# Designing a minibinder against flavodoxin-1

This site on flavodoxin-1, from Bacillaceae, poses a mixed chemical problem. One loop, S9 to G12, offers hydroxyls and backbone groups that need hydrogen-bond partners once covered. Beside it lie greasy and aromatic side chains, including I10, Y56 and W58, and acids such as E15, D38 and E66. A binder has to accommodate all three kinds of surface.

Target sequence: MKAAIIYTSITGNTEVLAEQIYEVMVAEDISVDLITVDEFDYNTLADYDFLAVGTYTWDNGEIPLEMEELFTAFETQDVKHIMTGVFGTGDSFYPYYCGAVDLFRDMLYVQTDLAVTLKVELMPQQEDLSRAKQFSRRLVRPLVTV

Starting binder, 73 residues: GKTAAERYLERLKARLDREFEKYVRLLNRRRARRGLPPLDDEDEAEAYKEFIERAKHEDRPAVEALLAYLASQ

This is the structural model for those sequences.
Amino acid sequence: MKAAIIYTSITGNTEVLAEQIYEVMVAEDISVDLITVDEFDYNTLADYDFLAVGTYTWDNGEIPLEMEELFTAFETQDVKHIMTGVFGTGDSFYPYYCGAVDLFRDMLYVQTDLAVTLKVELMPQQEDLSRAKQFSRRLVRPLVTV
Amino acid sequence: GKTAAERYLERLKARLDREFEKYVRLLNRRRARRGLPPLDDEDEAEAYKEFIERAKHEDRPAVEALLAYLASQ
């Protein structure tokens, strides 16, 4: 079993959410890599069983420039076996709230086994922790032994 | 001494500086694929403006507070 959380964050809001998801997975005794997208080796993508993708939204609901190669990797590699989730932070001031999450969601639904999505406005708050826990558990539910 | 808010804004500044370095490296990698030289100083100034707009899309209130703080220094 191999799992990763791959994310990008400029201000740290998306990183806080990624770290919350990471902490839940570690607490469930799941080996998971926490990796920024700029450090991720795209040649290893198909080796994962579980992947969570974290992104903020840019411009008119677009994915950030640094996420474009990952998006293409999912479209072009043999990834149908991977269980995926997508999460992100956004600002409802902009017209396409968390549009990058929606773009990844739609693509991952087609290319992978999409399990869960999560959108958080701005910096995650205490009440968002329970939502991050649910995201984590839905992504890795087959692995959790009670 | 500095307030908790000022300490947060200084940490955000340090983070944005590191993230801008990553952004410049990404742009230069894409330029190299096109056979272009790295960004010059004027190009970097324009890239910084774009970078700040990208940061605002993730957290506009925090970035605007930082910019106001820096202008007051």

All structures and binding effects described here are computed, not measured. Changes always refer to binder residues, and the starting design is the first lead.

## R54T+H57I

R54T+H57I scores far below the starting design. T54 still meets target W58 and adds target I10. I57 keeps the histidine's neighbors but cannot make its hydrogen bond to the backbone of target D59. Binder E58 also loses contact with target S9 and a bond to target N13, so weakened polar anchoring may be the cost.

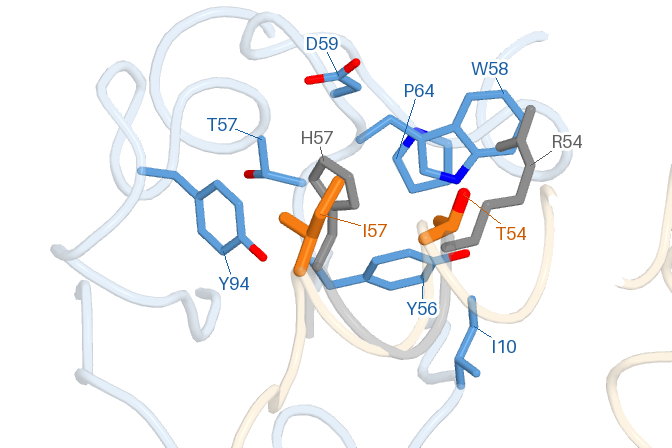
R54T+H57I near target I10, W58, D59 and Y94, with old side chains gray, new ones orange and target residues blue. Each close-up shows one of several predicted models, with close polar atoms joined by dashes; the text counts only contacts that most of the models share.

## R54V+D59V

The pair R54V+D59V brings a large predicted loss. The candidate cannot be placed reliably on the target, so its contacts are unknown. Valine cannot supply the hydrogen bond from binder D59 to target N13, one possible cause.

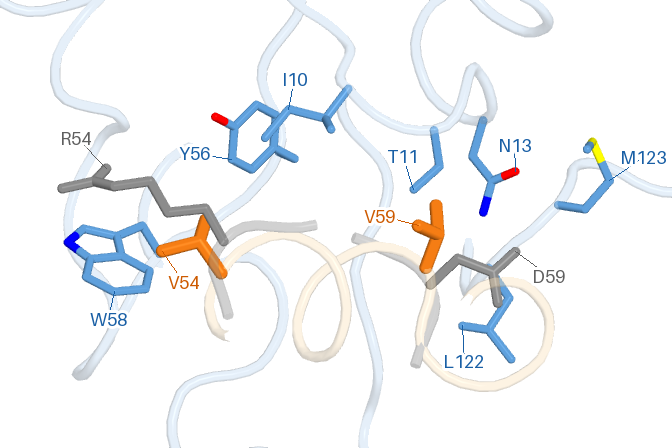
R54V+D59V laid onto the earlier design's pose, near target T11, N13 and W58.

## R54L+D59L

With R54L+D59L, predicted binding is sharply reduced. Again no trustworthy binding geometry emerges. A longer hydrocarbon is no better able to hydrogen-bond with target N13, though the change at 54 may share the blame.

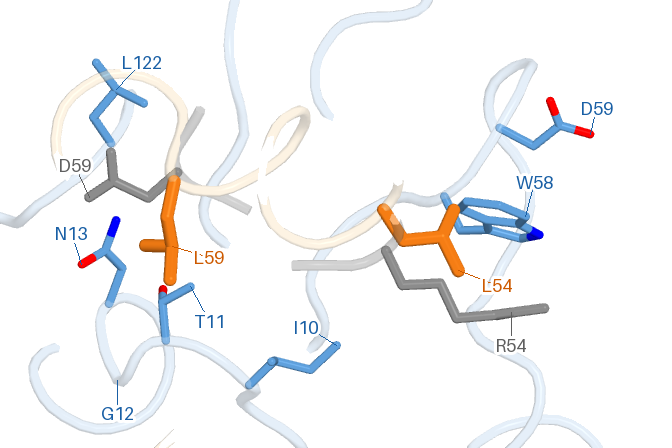
R54L+D59L laid onto the earlier design's pose, near target T11, N13 and W58.

## L9A+R54Y

L9A+R54Y scores above the starting design and becomes the current lead. Where R54 meets only target W58, Y54 lies against target Y56, W58 and P64. A flat ring plausibly suits this patch of aromatics and proline. Position 9 stays off the interface, making tyrosine the likelier contributor, though it is not tested alone.

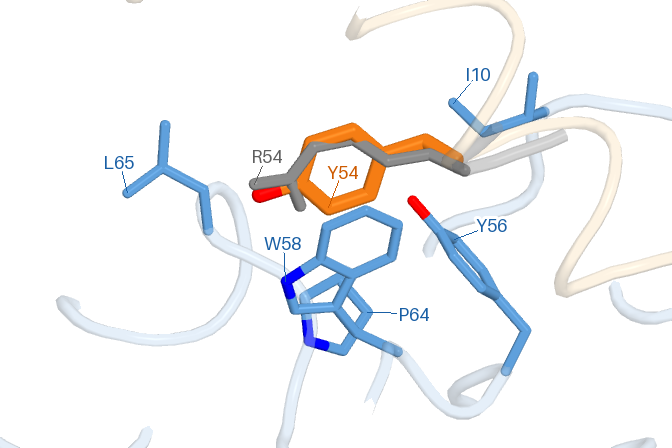
R54Y among target Y56, W58 and P64.

## K22R+E58Q

K22R+E58Q is far inferior to the current lead by the score. R22 keeps the salt bridge to target D38 and adds one to target E66. However, binder E58 hydrogen-bonds to the hydroxyls of target S9, T11 and T14 and to the surrounding backbone, and Q58 abandons this network for target T89. Binder R15 also loses its bonds to the loop. This pocket of hydrogen-bond donors probably prefers a charged carboxylate to a neutral amide.

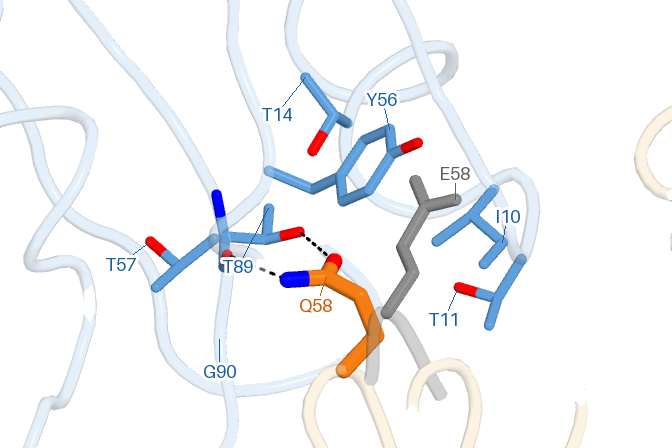
E58Q near target T11, T14, Y56 and T89.

## L26D+E53R

The L26D+E53R candidate is a much poorer predicted binder. Binder L26 rests against target L65 and E66, whereas D26 only grazes L65 and brings negative charge to an acidic region. R53 stays on target W58 and gains a salt bridge to target D59, which apparently cannot compensate.

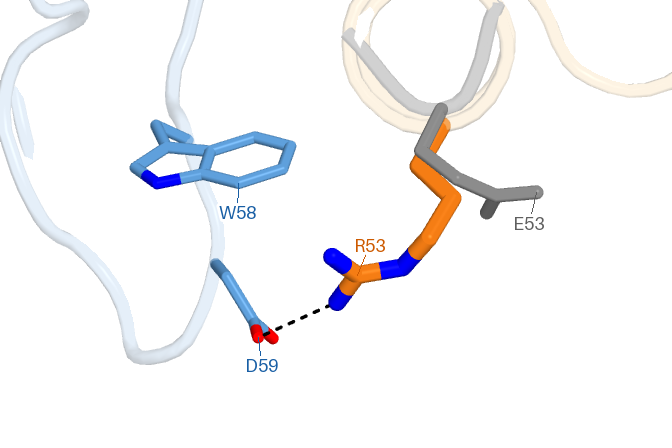
E53R beside target W58 and D59.

## R33G+F51D

A large predicted loss follows R33G+F51D. Glycine removes the salt bridge to target E69 and may loosen the first helix. D51 hardly reaches target I10, which the phenylalanine covers. Binder E58 and Y54 lose contacts too, and new ones from binder R60 and P61 do not appear to offset the damage.

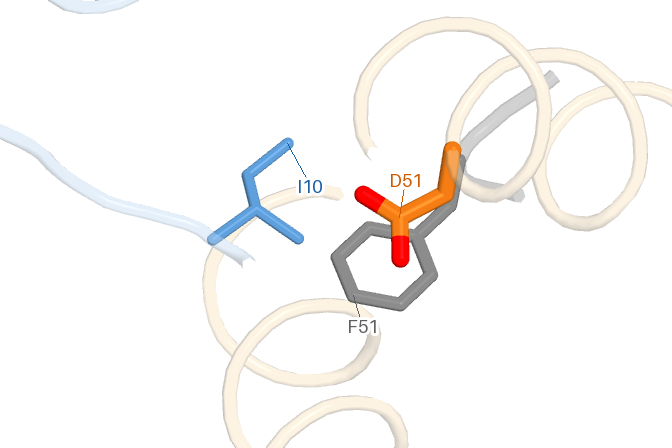
F51D next to target I10.

## R15M+L27I

R15M+L27I scores below the current lead. M15 still lies along the target's S9 to G12 loop, but lacks arginine's hydrogen bonds to the S9 and I10 backbone and its salt bridge to target E15. Position 27 just brushes target L65 either way, so the missing polar contacts are the likelier cause.

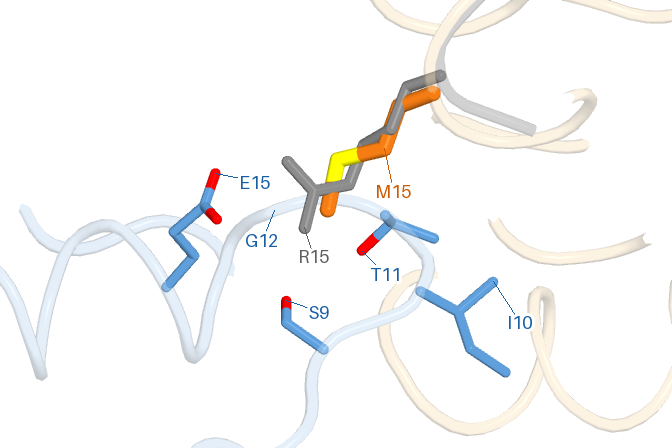
R15M beside target S9, I10, T11, G12 and E15.

## L26Y+Y54W

Predicted binding is reduced by L26Y+Y54W. Y26 makes only glancing contact with target L65. W54 keeps target W58 and reaches L65, but leaves Y56 and P64, while binder R30 loses its salt bridge to target E68. The larger rings seem to fit less well, although their effects cannot be separated.

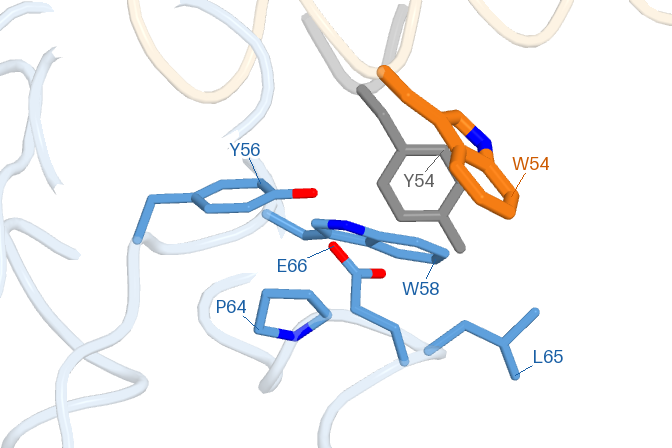
Y54W near target Y56, W58, P64 and L65.

## L12F+E50Q

L12F+E50Q leaves predicted binding essentially unchanged, and the current lead stays. F12 touches target T11 as leucine does, and Q50 meets target W58 as glutamate does. Binder Y54 slips off target Y56 with no clear net cost.

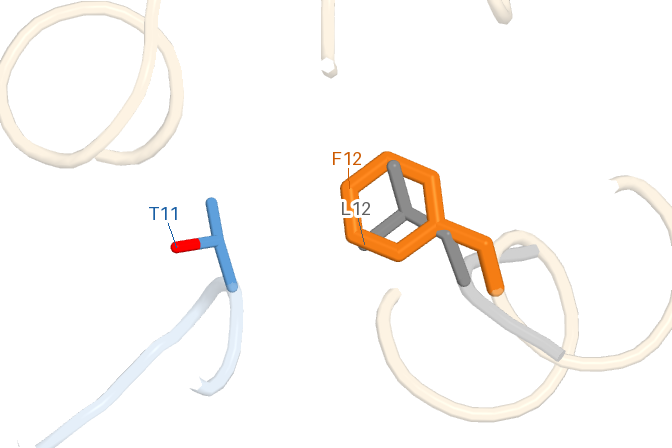
L12F against target T11.

## R15L+R33K

By the score, R15L+R33K is inferior to the current lead. K33 preserves the salt bridge to target E69. L15 retains only a contact with target T11, giving up the backbone bonds and the pairing with target E15. As with methionine, a nonpolar side chain seems an incomplete substitute here.

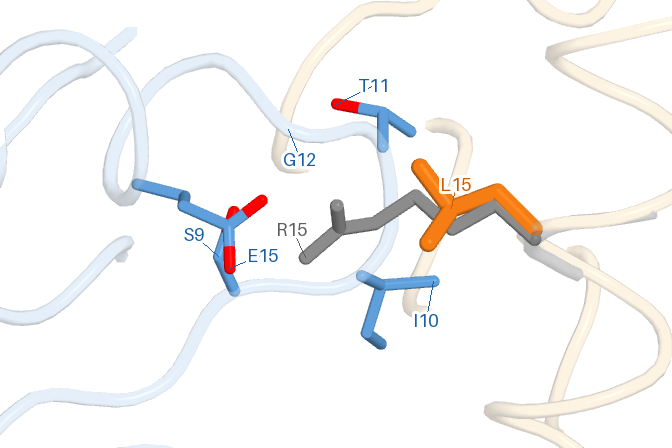
R15L beside the target's S9 to G12 loop and E15.

## Y23R+K56M

Y23R+K56M gives a predicted gain and becomes the current lead. Binder Y23 scarcely meets target L65, while R23 lies against it and forms a salt bridge with target E66. Position 56 remains at the fringe of target Y94, and binder Y54 gains a hydrogen bond to target W58. The new charge pair is a plausible explanation, but neither change is isolated.

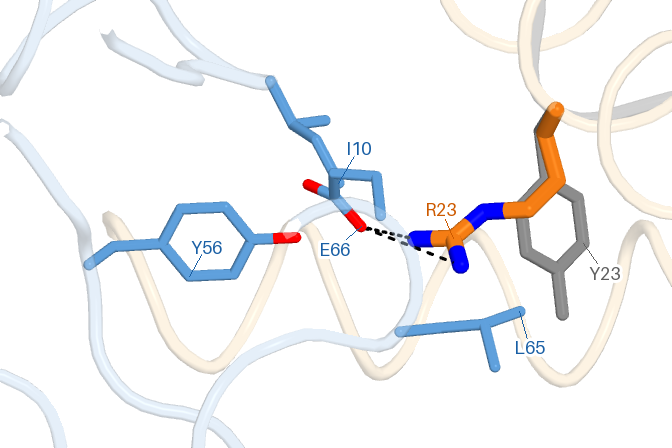
Y23R near target L65 and E66.

## E53Y+R60E

E53Y+R60E is a poorer predicted binder than the current lead. Y53 simply keeps the contact with target W58. Binder R60 rests on target F93, whereas E60 loses that contact and hydrogen-bonds to target Y94. It also sits near the negative charge of target D91, and repulsion may outweigh the new bond.

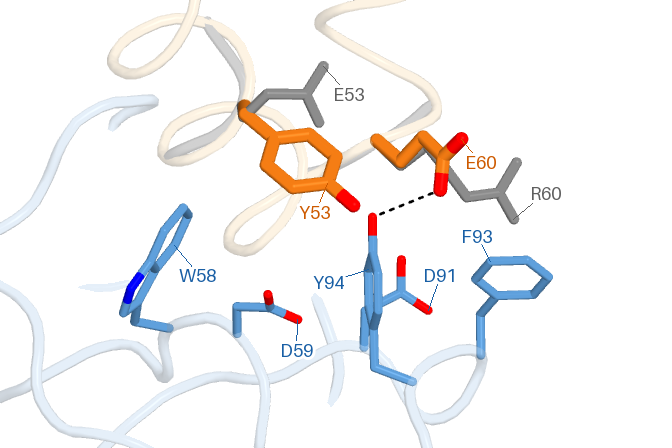
E53Y+R60E near target W58, D91, F93 and Y94.

## R15E+D59S

The R15E+D59S candidate scores far below the current lead. The new glutamate faces target E15, turning attraction into likely repulsion, and loses arginine's hold on the loop. Binder S59 touches target T11 but no longer bonds to N13. A new salt bridge from binder R60 to target D91 does not rescue the candidate.

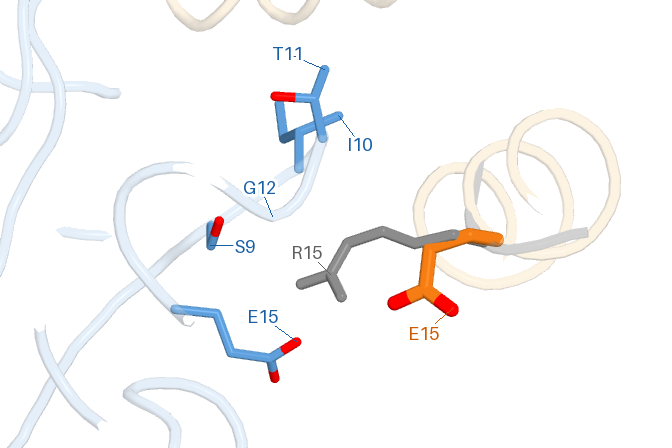
R15E near target E15 and the S9 to G12 loop.

## L27F+A55V

For L27F+A55V, the predicted loss is large. No dependable pose is found. In the current lead, binder L27 only skims target L65, and binder A55 skims target I10 and T11. Added bulk may crowd the loop or disturb the binder's fold, but the contacts do not settle this.

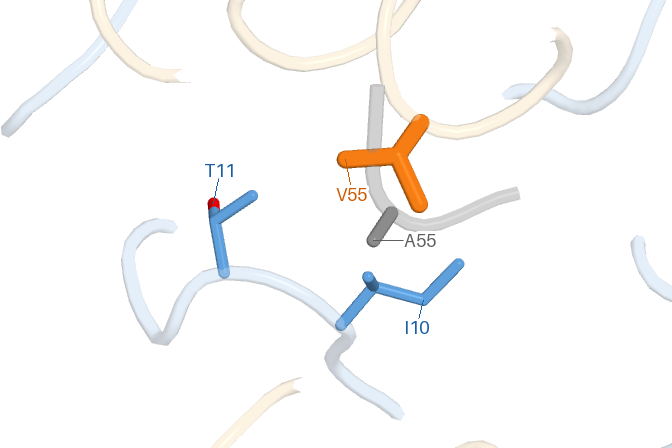
A55V near target I10 and T11.

## D43G+E50M

Predicted binding is improved with D43G+E50M, which becomes the current lead. Position 43 has no lasting contact with the target. M50 meets target W58 as glutamate does, and binder Y54 loses its hydrogen bond to that residue. Methionine may suit the indole better, or shedding negative charge may help against an acidic target, but the contacts alone do not explain the gain.

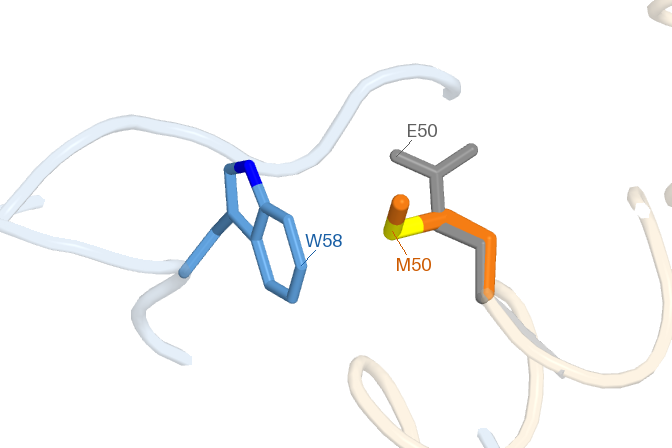
E50M against target W58.

## The final design

The best design carries L9A+Y23R+D43G+E50M+R54Y+K56M. It scores far above the start, and its interface is predicted with confidence.

Final sequence: GKTAAERYAERLKARLDREFEKRVRLLNRRRARRGLPPLDDEGEAEAYKMFIEYAMHEDRPAVEALLAYLASQ

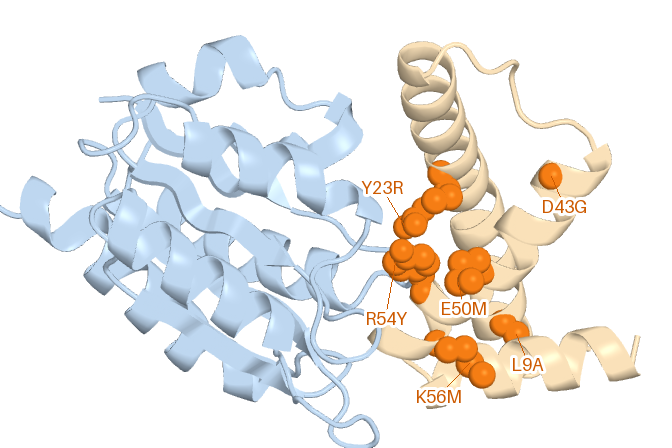
The final complex, with the target pale blue, the binder pale orange and side chains that differ from the start as orange spheres.

## What this target wants

Because every candidate pairs two changes, preferences at single positions are inferences. The predictions favor a polar grip on the target's S9 to T14 segment. Binder E58 places a carboxylate among its hydroxyls and backbone groups, binder D59 bonds to target N13, and binder R15 links the loop backbone to target E15. Every candidate replacing one of these is a poorer predicted binder.

Around that grip, the predictions favor fitted nonpolar contacts: binder F51 on target I10, binder L26 on target L65, and tyrosine at 54 across target Y56, W58 and P64. Binder M50 and H57 also flank target W58. Along the first helix they favor positive side chains, with binder K22, R23, R30 and R33 meeting target D38, E66, E68 and E69, respectively.

The predictions argue against acids at binder positions 15, 26, 51 and 60, against added bulk at 27 and 55 together, and against trading the loop's hydrogen bonds for nonpolar contact or for salt bridges elsewhere.